Designing a minibinder against a GH16 beta-glucanase

A site built mostly of beta strands poses a double chemical problem: its backbone groups need hydrogen-bond partners, while its mixture of oily and charged side chains needs neighbours of suitable shape and polarity. Here a 63-residue minibinder faces such a site on the GH16 domain of Fibrobacter succinogenes beta-glucanase. All structures and binding effects are computed, not measured.

Target sequence: KDFSGAELYTLEEVQYGKFEARMKMAAASGTVSSMFLYQNGSEIADGRPWVEVDIEVLGKNPGSFQSNIITGKAGAQKTSEKHHAVSPAADQAFHTYGLEWTPNYVRWTVDGQEVRKTEGGQVSNLTGTQGLRFNLWSSESAAWVGQFDESKLPLFQFINWVKVYKYTPG

Starting binder: MTPYRQVTGLPLPLSDASDSDPVRAAFRLALDRARRNGARLSRTDDGRVVIELDGLRLAARVI

A model of the two together, with the target as the first chain:
């Protein structure tokens, strides 16, 4: 049985910025709702850097989101996944999720409050540009995302609005 | 920072591939709302819908 997800993404990439979206995420075991920064082509195995910053909600646990910075290269990625509570749960209310990417730090916010800030380290390896992307998808990797519960379909990740702010060095 | 802003109310669906009608209807309603809010819509050769408002261009597709 085939399943079909969806994505939304900016056509342009920028270097640094603030990215916000007001969203209500999907909740079913086996699904992932996401908002992430990604450098197109990171997945190509030619030695180029992998450049990505994540907000992901696993549908099996919609009271939490995972943050991540992914660097390195295809086949040898470096990650730094962390988990953060969201209340009310990500599927029960709209929240404003934010990512700030600057030369010195990456910062994650929910409803205006900082939930994580990373300075140095992997941040210095986020080179070049990134675009803002959103995916809702399902996985059969039950260990990570849980057993896919197709009885919940159709599902929706709702994106009420998106804002992108350019970085202006001060 | 100078804001770019887009207000769409766009649902990203996940569905059984054989159950296209509610997904297509939800997507059409979201695109209609974006147009009413001033967005320009266009389509690429490979079938993606591009939504442009306030200098921000977003592409949407089913995967």
């Amino acid at each position: 049985k085939d399943f079909s997800g969806a994505e939304l993404y900016t056509l342009e990439e920028v270097q640094y910025g603030k990215f916000e979206a007001r969203m209500k995420m999907a909740a079913a075991s086996g699904t992932v709702s996401s908002m992430f920064l990604y450098q197109n082509g990171s997945e190509i195995a030619d030695g180029r850097p992998w450049v990505e910053v994540d907000i992901e909600v696993l549908g099996k646990n919609p009271g939490s989101f995972q943050s991540n910075i992914i660097t390195g290269k295809a086949g040898a990625q470096k990650t730094s996944e962390k988990h953060h509570a969201v209340s009310p749960a990500a599927d029960q209310a709209f929240h404003t999720y934010g990512l700030e990417w600057t030369p010195n730090y990456v910062r994650w916010t929910v409803d205006g409050q900082e939930v994580r800030k990373t300075e140095g380290g992997q941040v210095s390896n986020l080179t070049g540009t990134q675009g803002l992307r959103f995916n809702l998808w399902s996985s059969e990797s039950a260990a990570w995302v849980g057993q896919f519960d197709e009885s919940k379909l159709p599902l929706f990740q709702f994106i009420n609005w998106v804002k992108v702010y350019k970085y202006t060095p001060g | 920072m100078t804001p770019y802003r887009q207000v769409t109310g766009l649902p990203l669906p996940l569905s059984d591939a054989s159950d296209s009608d509610p997904v297509r209807a939800a997507f059409r309603l979201a695109l209609d709302r974006a147009r009413r809010n001033g967005a320009r819509l266009s389509r690429t050769d490979d079938g993606r819908v591009v939504i442009e408002l306030d200098g921000l261009r977003l592409a949407a597709r089913v995967i």

The starting binder is the first running best, and each round mutates the running best and is compared with it. Target residues are marked as such; all others belong to the binder.

1. L14, in the binder's second strand, sits among target residues including L136, W137, F148, L153 and L155. Which way does L14D shift affinity?

Result: Probably downward, by prediction, so leucine stays. Aspartate finds no lasting contact, the backbone hydrogen bond to target L155 disappears, and the binder shifts. Burying a charge in this hydrophobic pocket is likely too costly.

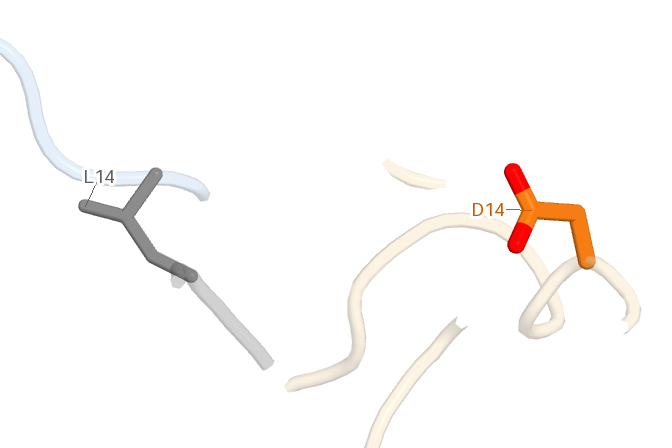
L14D, with the old binder overlaid on the new pose, the old side chain gray and the new orange; target residues, blue in close-ups, are too distant to appear. Throughout, dashed lines are the polar contacts of just the one model drawn; the text follows the consensus of the predictions, so the two can differ.

2. G9, in a loop, only grazes target I159 and N160. Is G9A affinity-enhancing, affinity-reducing or neutral?

Result: Neutral in the prediction, and not kept. Alanine rests against both residues and forms a backbone hydrogen bond with target N160. Contacts also rearrange at the binder's N-terminus, perhaps offsetting any benefit.

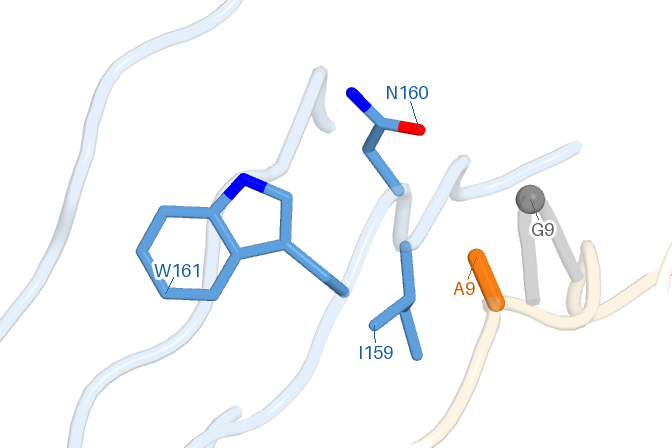
G9A with target I159, N160 and W161.

3. T2, in the N-terminal loop, brushes target V164, Y165 and K166. Is T2F worth synthesizing for tighter binding?

Result: Probably not; predicted binding looks unchanged, and threonine stays. The ring only skims target K166, apparently finding nowhere to bury itself.

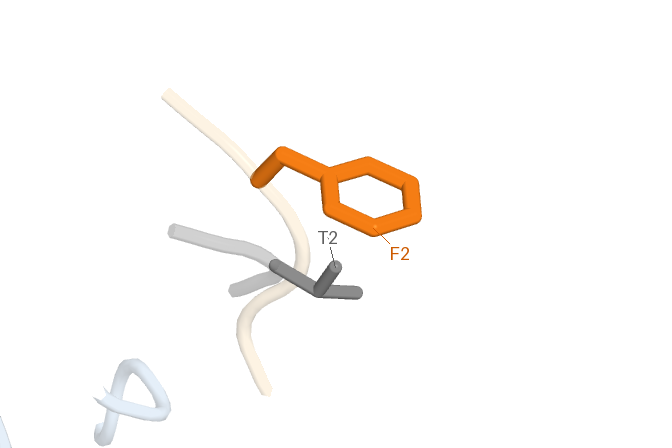
T2F, with no target residue near enough to draw.

4. T2 makes little contact, L10 touches target L8, P13 meets target A6 and F156, and R57 forms a salt bridge with target E12. In which direction do T2L, L10M, P13W and R57D together move affinity?

Result: Downward; predicted affinity drops, and the set is discarded. No reliable bound arrangement emerges. Tryptophan might crowd the second strand, or aspartate might repel target E12, but no mutation can be singled out.

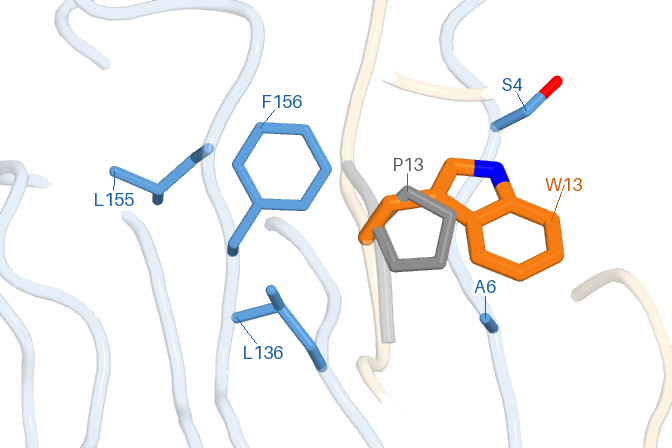
P13W with target S4, A6, L136, L155 and F156.

5. L14 occupies the pocket around target L136, W137 and L153. How should L14V be classified: enhancing, reducing or neutral?

Result: Neutral for computed affinity, so leucine remains. Valine reaches fewer residues but still touches target L136 and L153 and keeps the backbone bond to target L155. A smaller hydrophobic side chain seems sufficient.

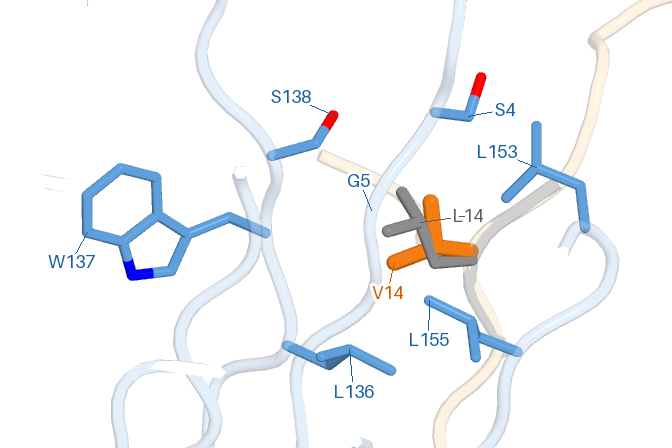
L14V with target residues including L136, W137, L153 and L155.

6. Y4, in the first strand, contacts target V164 and K166. In the second, P11 lies against target F156 and F158, and L12 against target A6, F134 and I159, among others. Is the Y4E, P11L, L12V variant worth making?

Result: Likely yes, for a slight predicted gain, and it becomes the running best. E4 forms a salt bridge with target K163 and a hydrogen bond with target Y165. Binder L11 keeps both aromatic neighbours, V12 meets target A6, L8 and L136, and the first strand's backbone pairing shifts. Any of these could contribute.

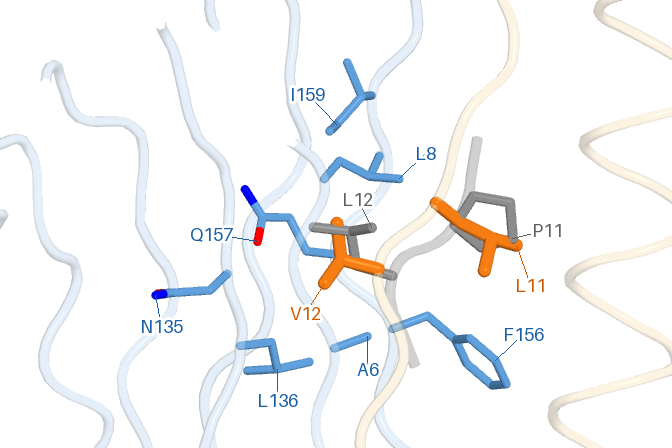
L12V and P11L with target residues including A6, L8, L136 and F156.

7. D16, ending the second strand, forms a salt bridge with target K1 and lies near target E150. Which way does D16S move affinity?

Result: Upward; predicted affinity rises, and the mutation is carried forward. Serine settles against target F3, while binder V23 gains contact with target P154 and F156. Relieving repulsion from target E150 may outweigh losing the salt bridge.

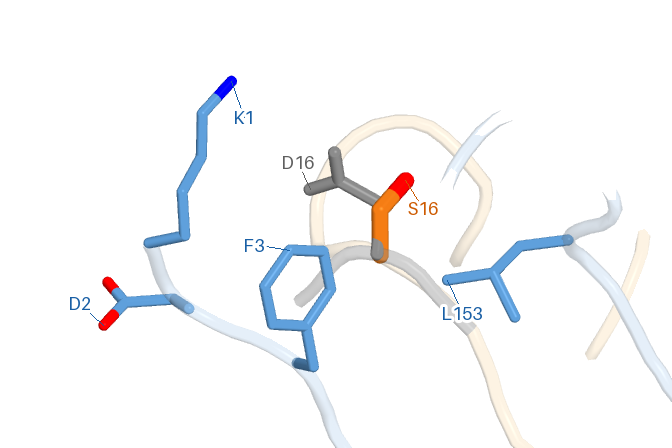
D16S with target K1, D2, F3 and L153.

8. V23, in the helix, now leans on target P154 and F156. Does V23D enhance affinity, reduce it or leave it alone?

Result: Modelled affinity is about the same, and valine stays. Aspartate holds no stable contact, suggesting that this position contributes little.

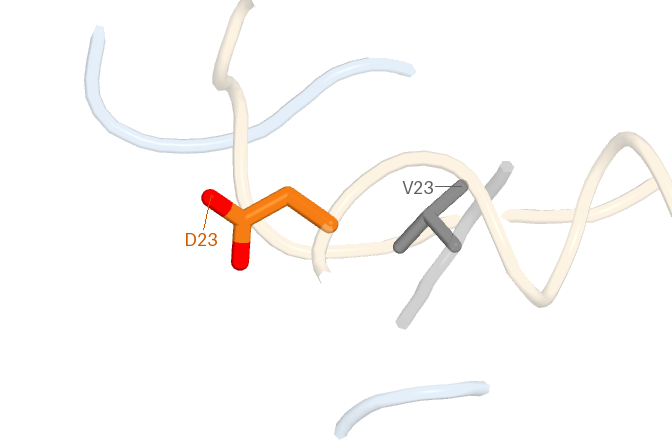
V23D, with the old binder overlaid on the new pose and no target residue within drawing range.

9. P3 touches target Y165, T8 skims target N160 and W161, A17 grazes target D2, and R57 pairs with the charge of target E12. Do P3M, T8M, A17N and R57Q together merit synthesis?

Result: Probably not; predicted binding looks unchanged, and none is kept. N17 adds hydrogen bonds to target K1, D2 and S4, whereas Q57 loses the salt bridge and both methionines scarcely engage. Gains and losses may cancel.

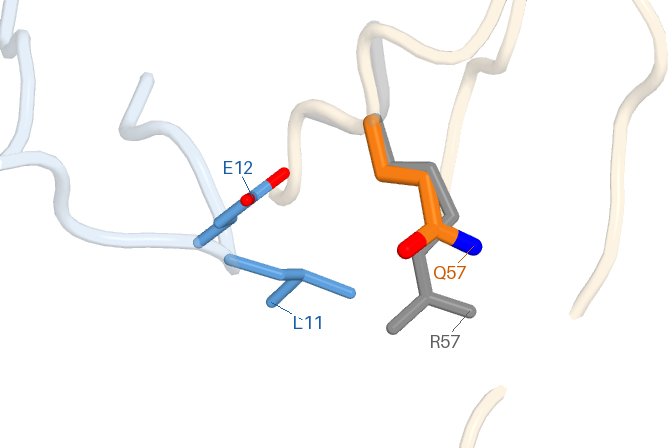
R57Q with target L11 and E12.

10. V12 sits among target A6, L8 and L136, and V23 touches target P154 and F156. P22 has no persistent contact, and V62 brushes target S4 to A6. Where do V12L, P22E, V23A and V62A take affinity?

Result: Upward in the prediction, giving a new running best. The restored L12 adds contacts with target E7, F134 and I159, and E22 reaches target P154, while both alanines make only glancing contact. Fuller packing at position 12 is a plausible reason, though its effect is not isolated.

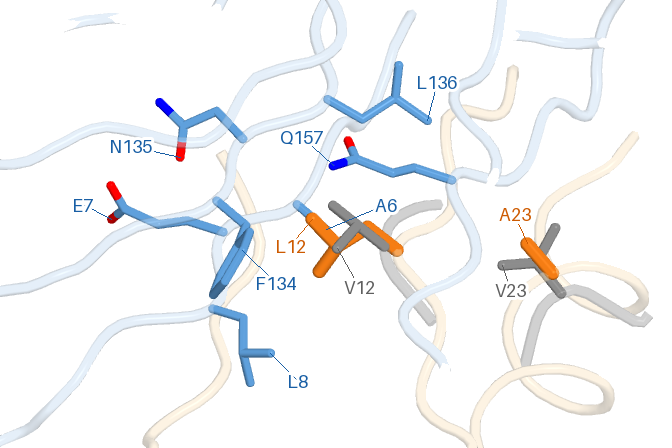
V12L and V23A with target residues including A6, L8, F134 and L136.

11. S15 pairs through its backbone with target S4. Is S15W enhancing, reducing or neutral?

Result: Neutral for predicted affinity, so serine stays. Tryptophan keeps the bond and lies against target S4 and G5. The backbone probably matters more here than the side chain.

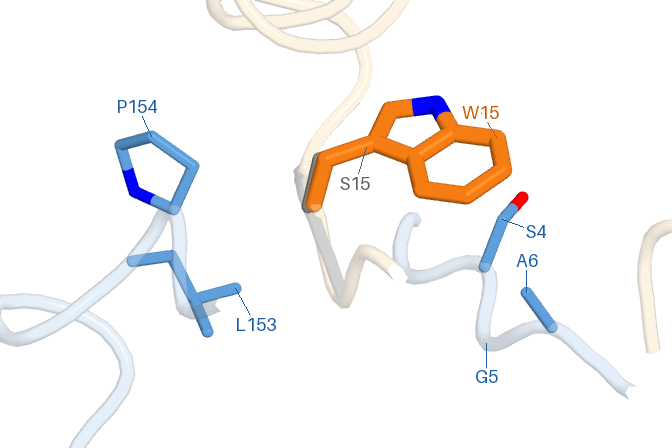
S15W with target S4, G5, A6, L153 and P154.

12. Q6, in the first strand, now hardly reaches target V162. Is Q6F worth making for tighter binding?

Result: Likely yes, although the predicted gain is slight; it joins the running best. The ring rests on target K163, plausibly against the hydrocarbon portion of the lysine side chain.

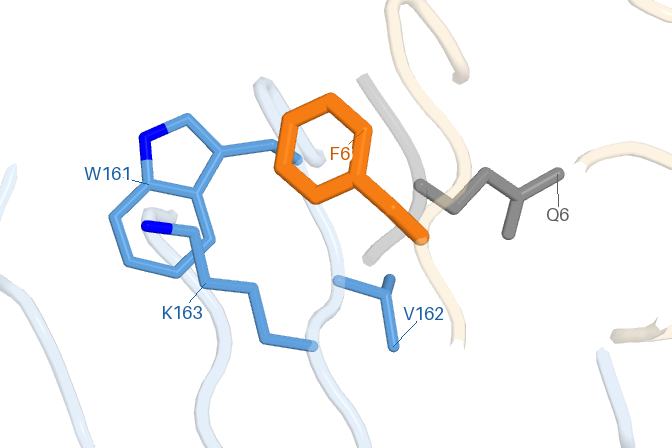
Q6F with target W161, V162 and K163.

13. E4 now pairs with the backbone of target V164 and touches target K166. In which direction does E4F shift affinity?

Result: Neither; computed affinity is about unchanged, and glutamate remains. Phenylalanine makes the same contacts, which suggests that the negative charge is dispensable.

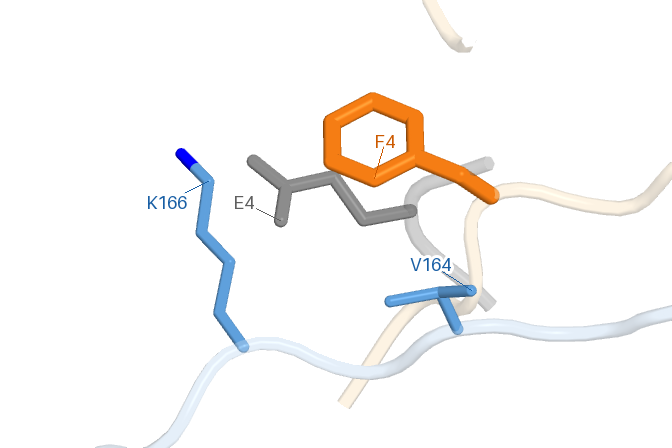
E4F with target V164 and K166.

14. L14 still nestles among target L136, W137, L153 and L155. Does L14S count as enhancing, reducing or neutral?

Result: Affinity-reducing, by prediction, and rejected. Serine retains the backbone bond to target L155 and hydrogen-bonds to target S4, but in the pocket it packs only against target L136. The new polar bond apparently cannot replace hydrophobic burial.

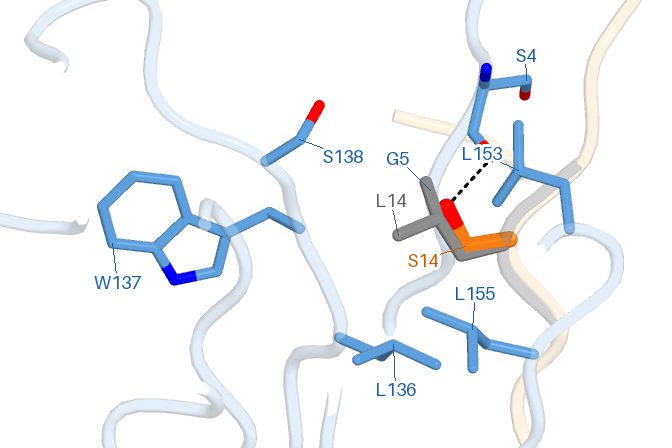
L14S with target residues including S4, L136, W137 and L155.

15. P3 touches target K163 and Y165, F6 meets target K163, L14 fills its pocket, and loop residue D19 adjoins target P154. Is a variant with P3Y, F6L, L14V and D19R worth synthesizing?

Result: No, it is predicted to bind worse, and the running best stands. Y3 and L6 lack the contacts with target K163, V14 fills less of the pocket, and R19 hydrogen-bonds to the backbone of target L153. L14V alone is neutral in an earlier background, so the other mutations or the combination may be responsible.

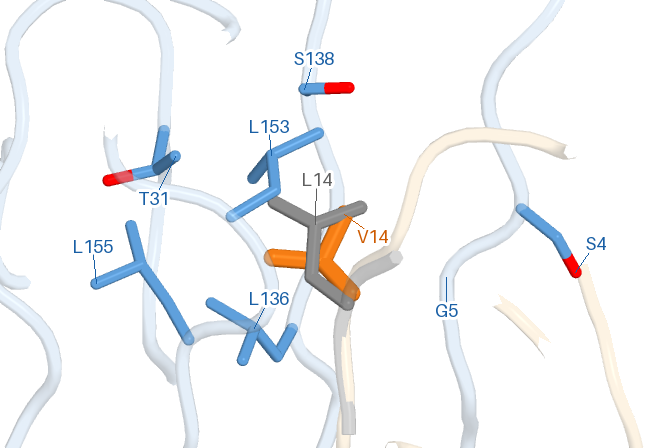
L14V with target residues including G5, L136, L153 and L155.

16. T2 lightly brushes target Y165. Which way does T2A shift affinity?

Result: Probably downward in the prediction, so threonine stays. Alanine brushes the same residue. Binder R5 loses its backbone bond to target V164, but so it does in neutral variants, leaving the outcome unexplained.

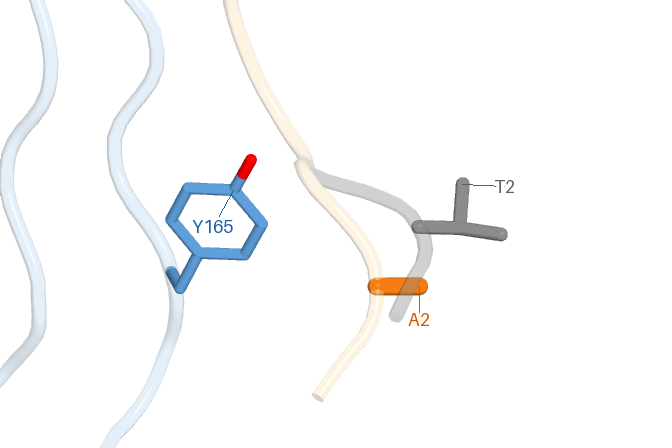
T2A with target Y165.

17. M1, at the binder's tip, rests on target Y165. Is M1F enhancing, reducing or neutral?

Result: Predicted to be affinity-reducing, and not kept. Phenylalanine touches target G17, K18, E100, Y165 and Y167. This broader contact does not explain the decline, though covering charged groups might carry a cost.

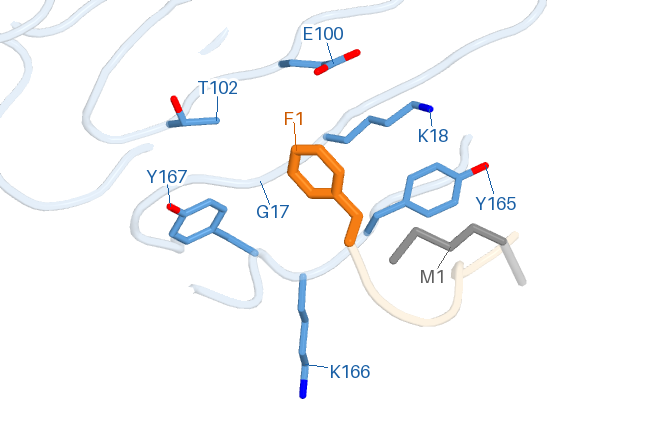
M1F, with the old binder overlaid on the new pose, beside target residues including K18, E100, Y165 and Y167.

18. E4 contacts target V164 and K166, L14 occupies the pocket at target L136, and R48, in the fourth strand, hydrogen-bonds to target Y9. Are E4Y, L14F and R48S together worth making?

Result: Probably not; modelled binding looks unchanged, and the running best stands. Y4 keeps the same partners, F14 fits the pocket and reaches target F3 and F148, and S48 loses contact. An aromatic ring appears tolerated at position 14, although opposing effects could be hidden.

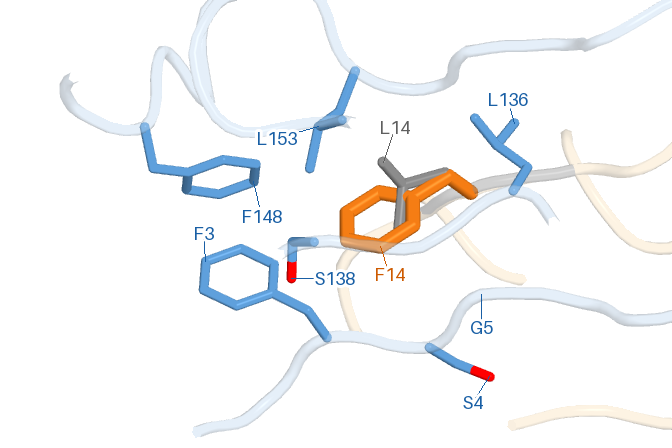
L14F with target residues including F3, L136, F148 and L153.

19. E4 bonds to the backbone of target V164 and lies alongside target K166. Where does E4T move affinity?

Result: In neither direction, by prediction, so glutamate stays. Threonine gives up the contact with target K166 but preserves the backbone bond, which seems to be this position's main contribution.

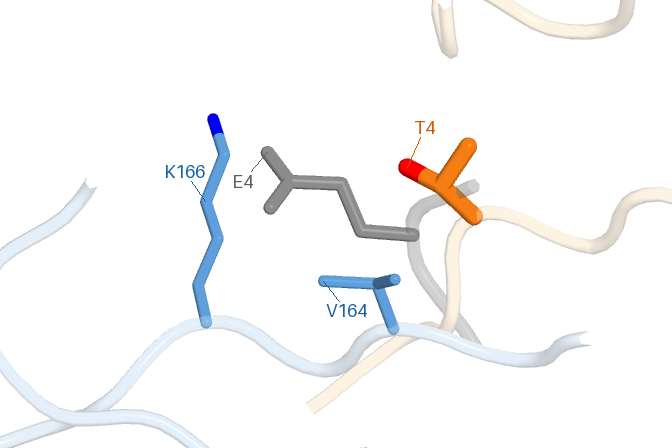
E4T with target V164 and K166.

The best design overall comes from round 12 and carries Y4E, Q6F, P11L, D16S, P22E, V23A and V62A. It is predicted to bind far better than the start, with moderate confidence in the modelled interface.

Final binder: MTPERFVTGLLLPLSSASDSDEARAAFRLALDRARRNGARLSRTDDGRVVIELDGLRLAARAI

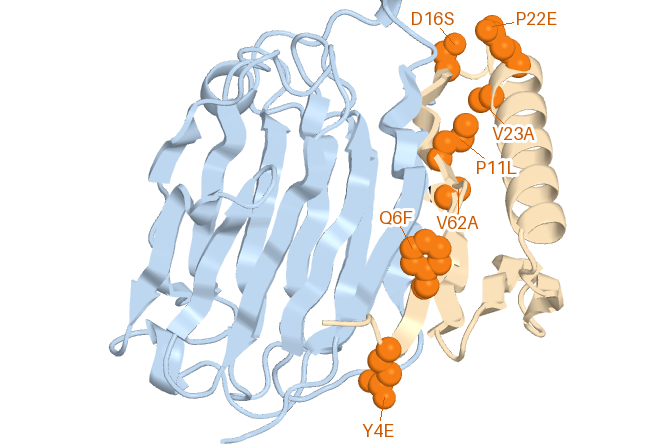
The final complex, with the target pale blue, the binder pale orange and side chains that differ from the start as orange spheres.

What does this target want from a binder? The predictions favor backbone pairing along the binder's first, second and fifth strands, with hydrophobic side chains on the second. Position 14 needs a nonpolar residue: leucine serves, valine is tolerated, and phenylalanine may be too. Leucines at 10, 11 and 12 cover target L8, F134, F156 and F158, though their separate contributions are untested. In the fifth strand, L56, L58 and I63 supply packing, while R57 and R61 form salt bridges with target E12 and E7.

The predictions also favor uncharged serine over aspartate at 16 and, slightly, phenylalanine at 6, while positions 4 and 15 accept quite different side chains. They argue against serine or aspartate at 14, phenylalanine at 1 and probably alanine at 2. Extra contacts alone are no reason to expect tighter binding.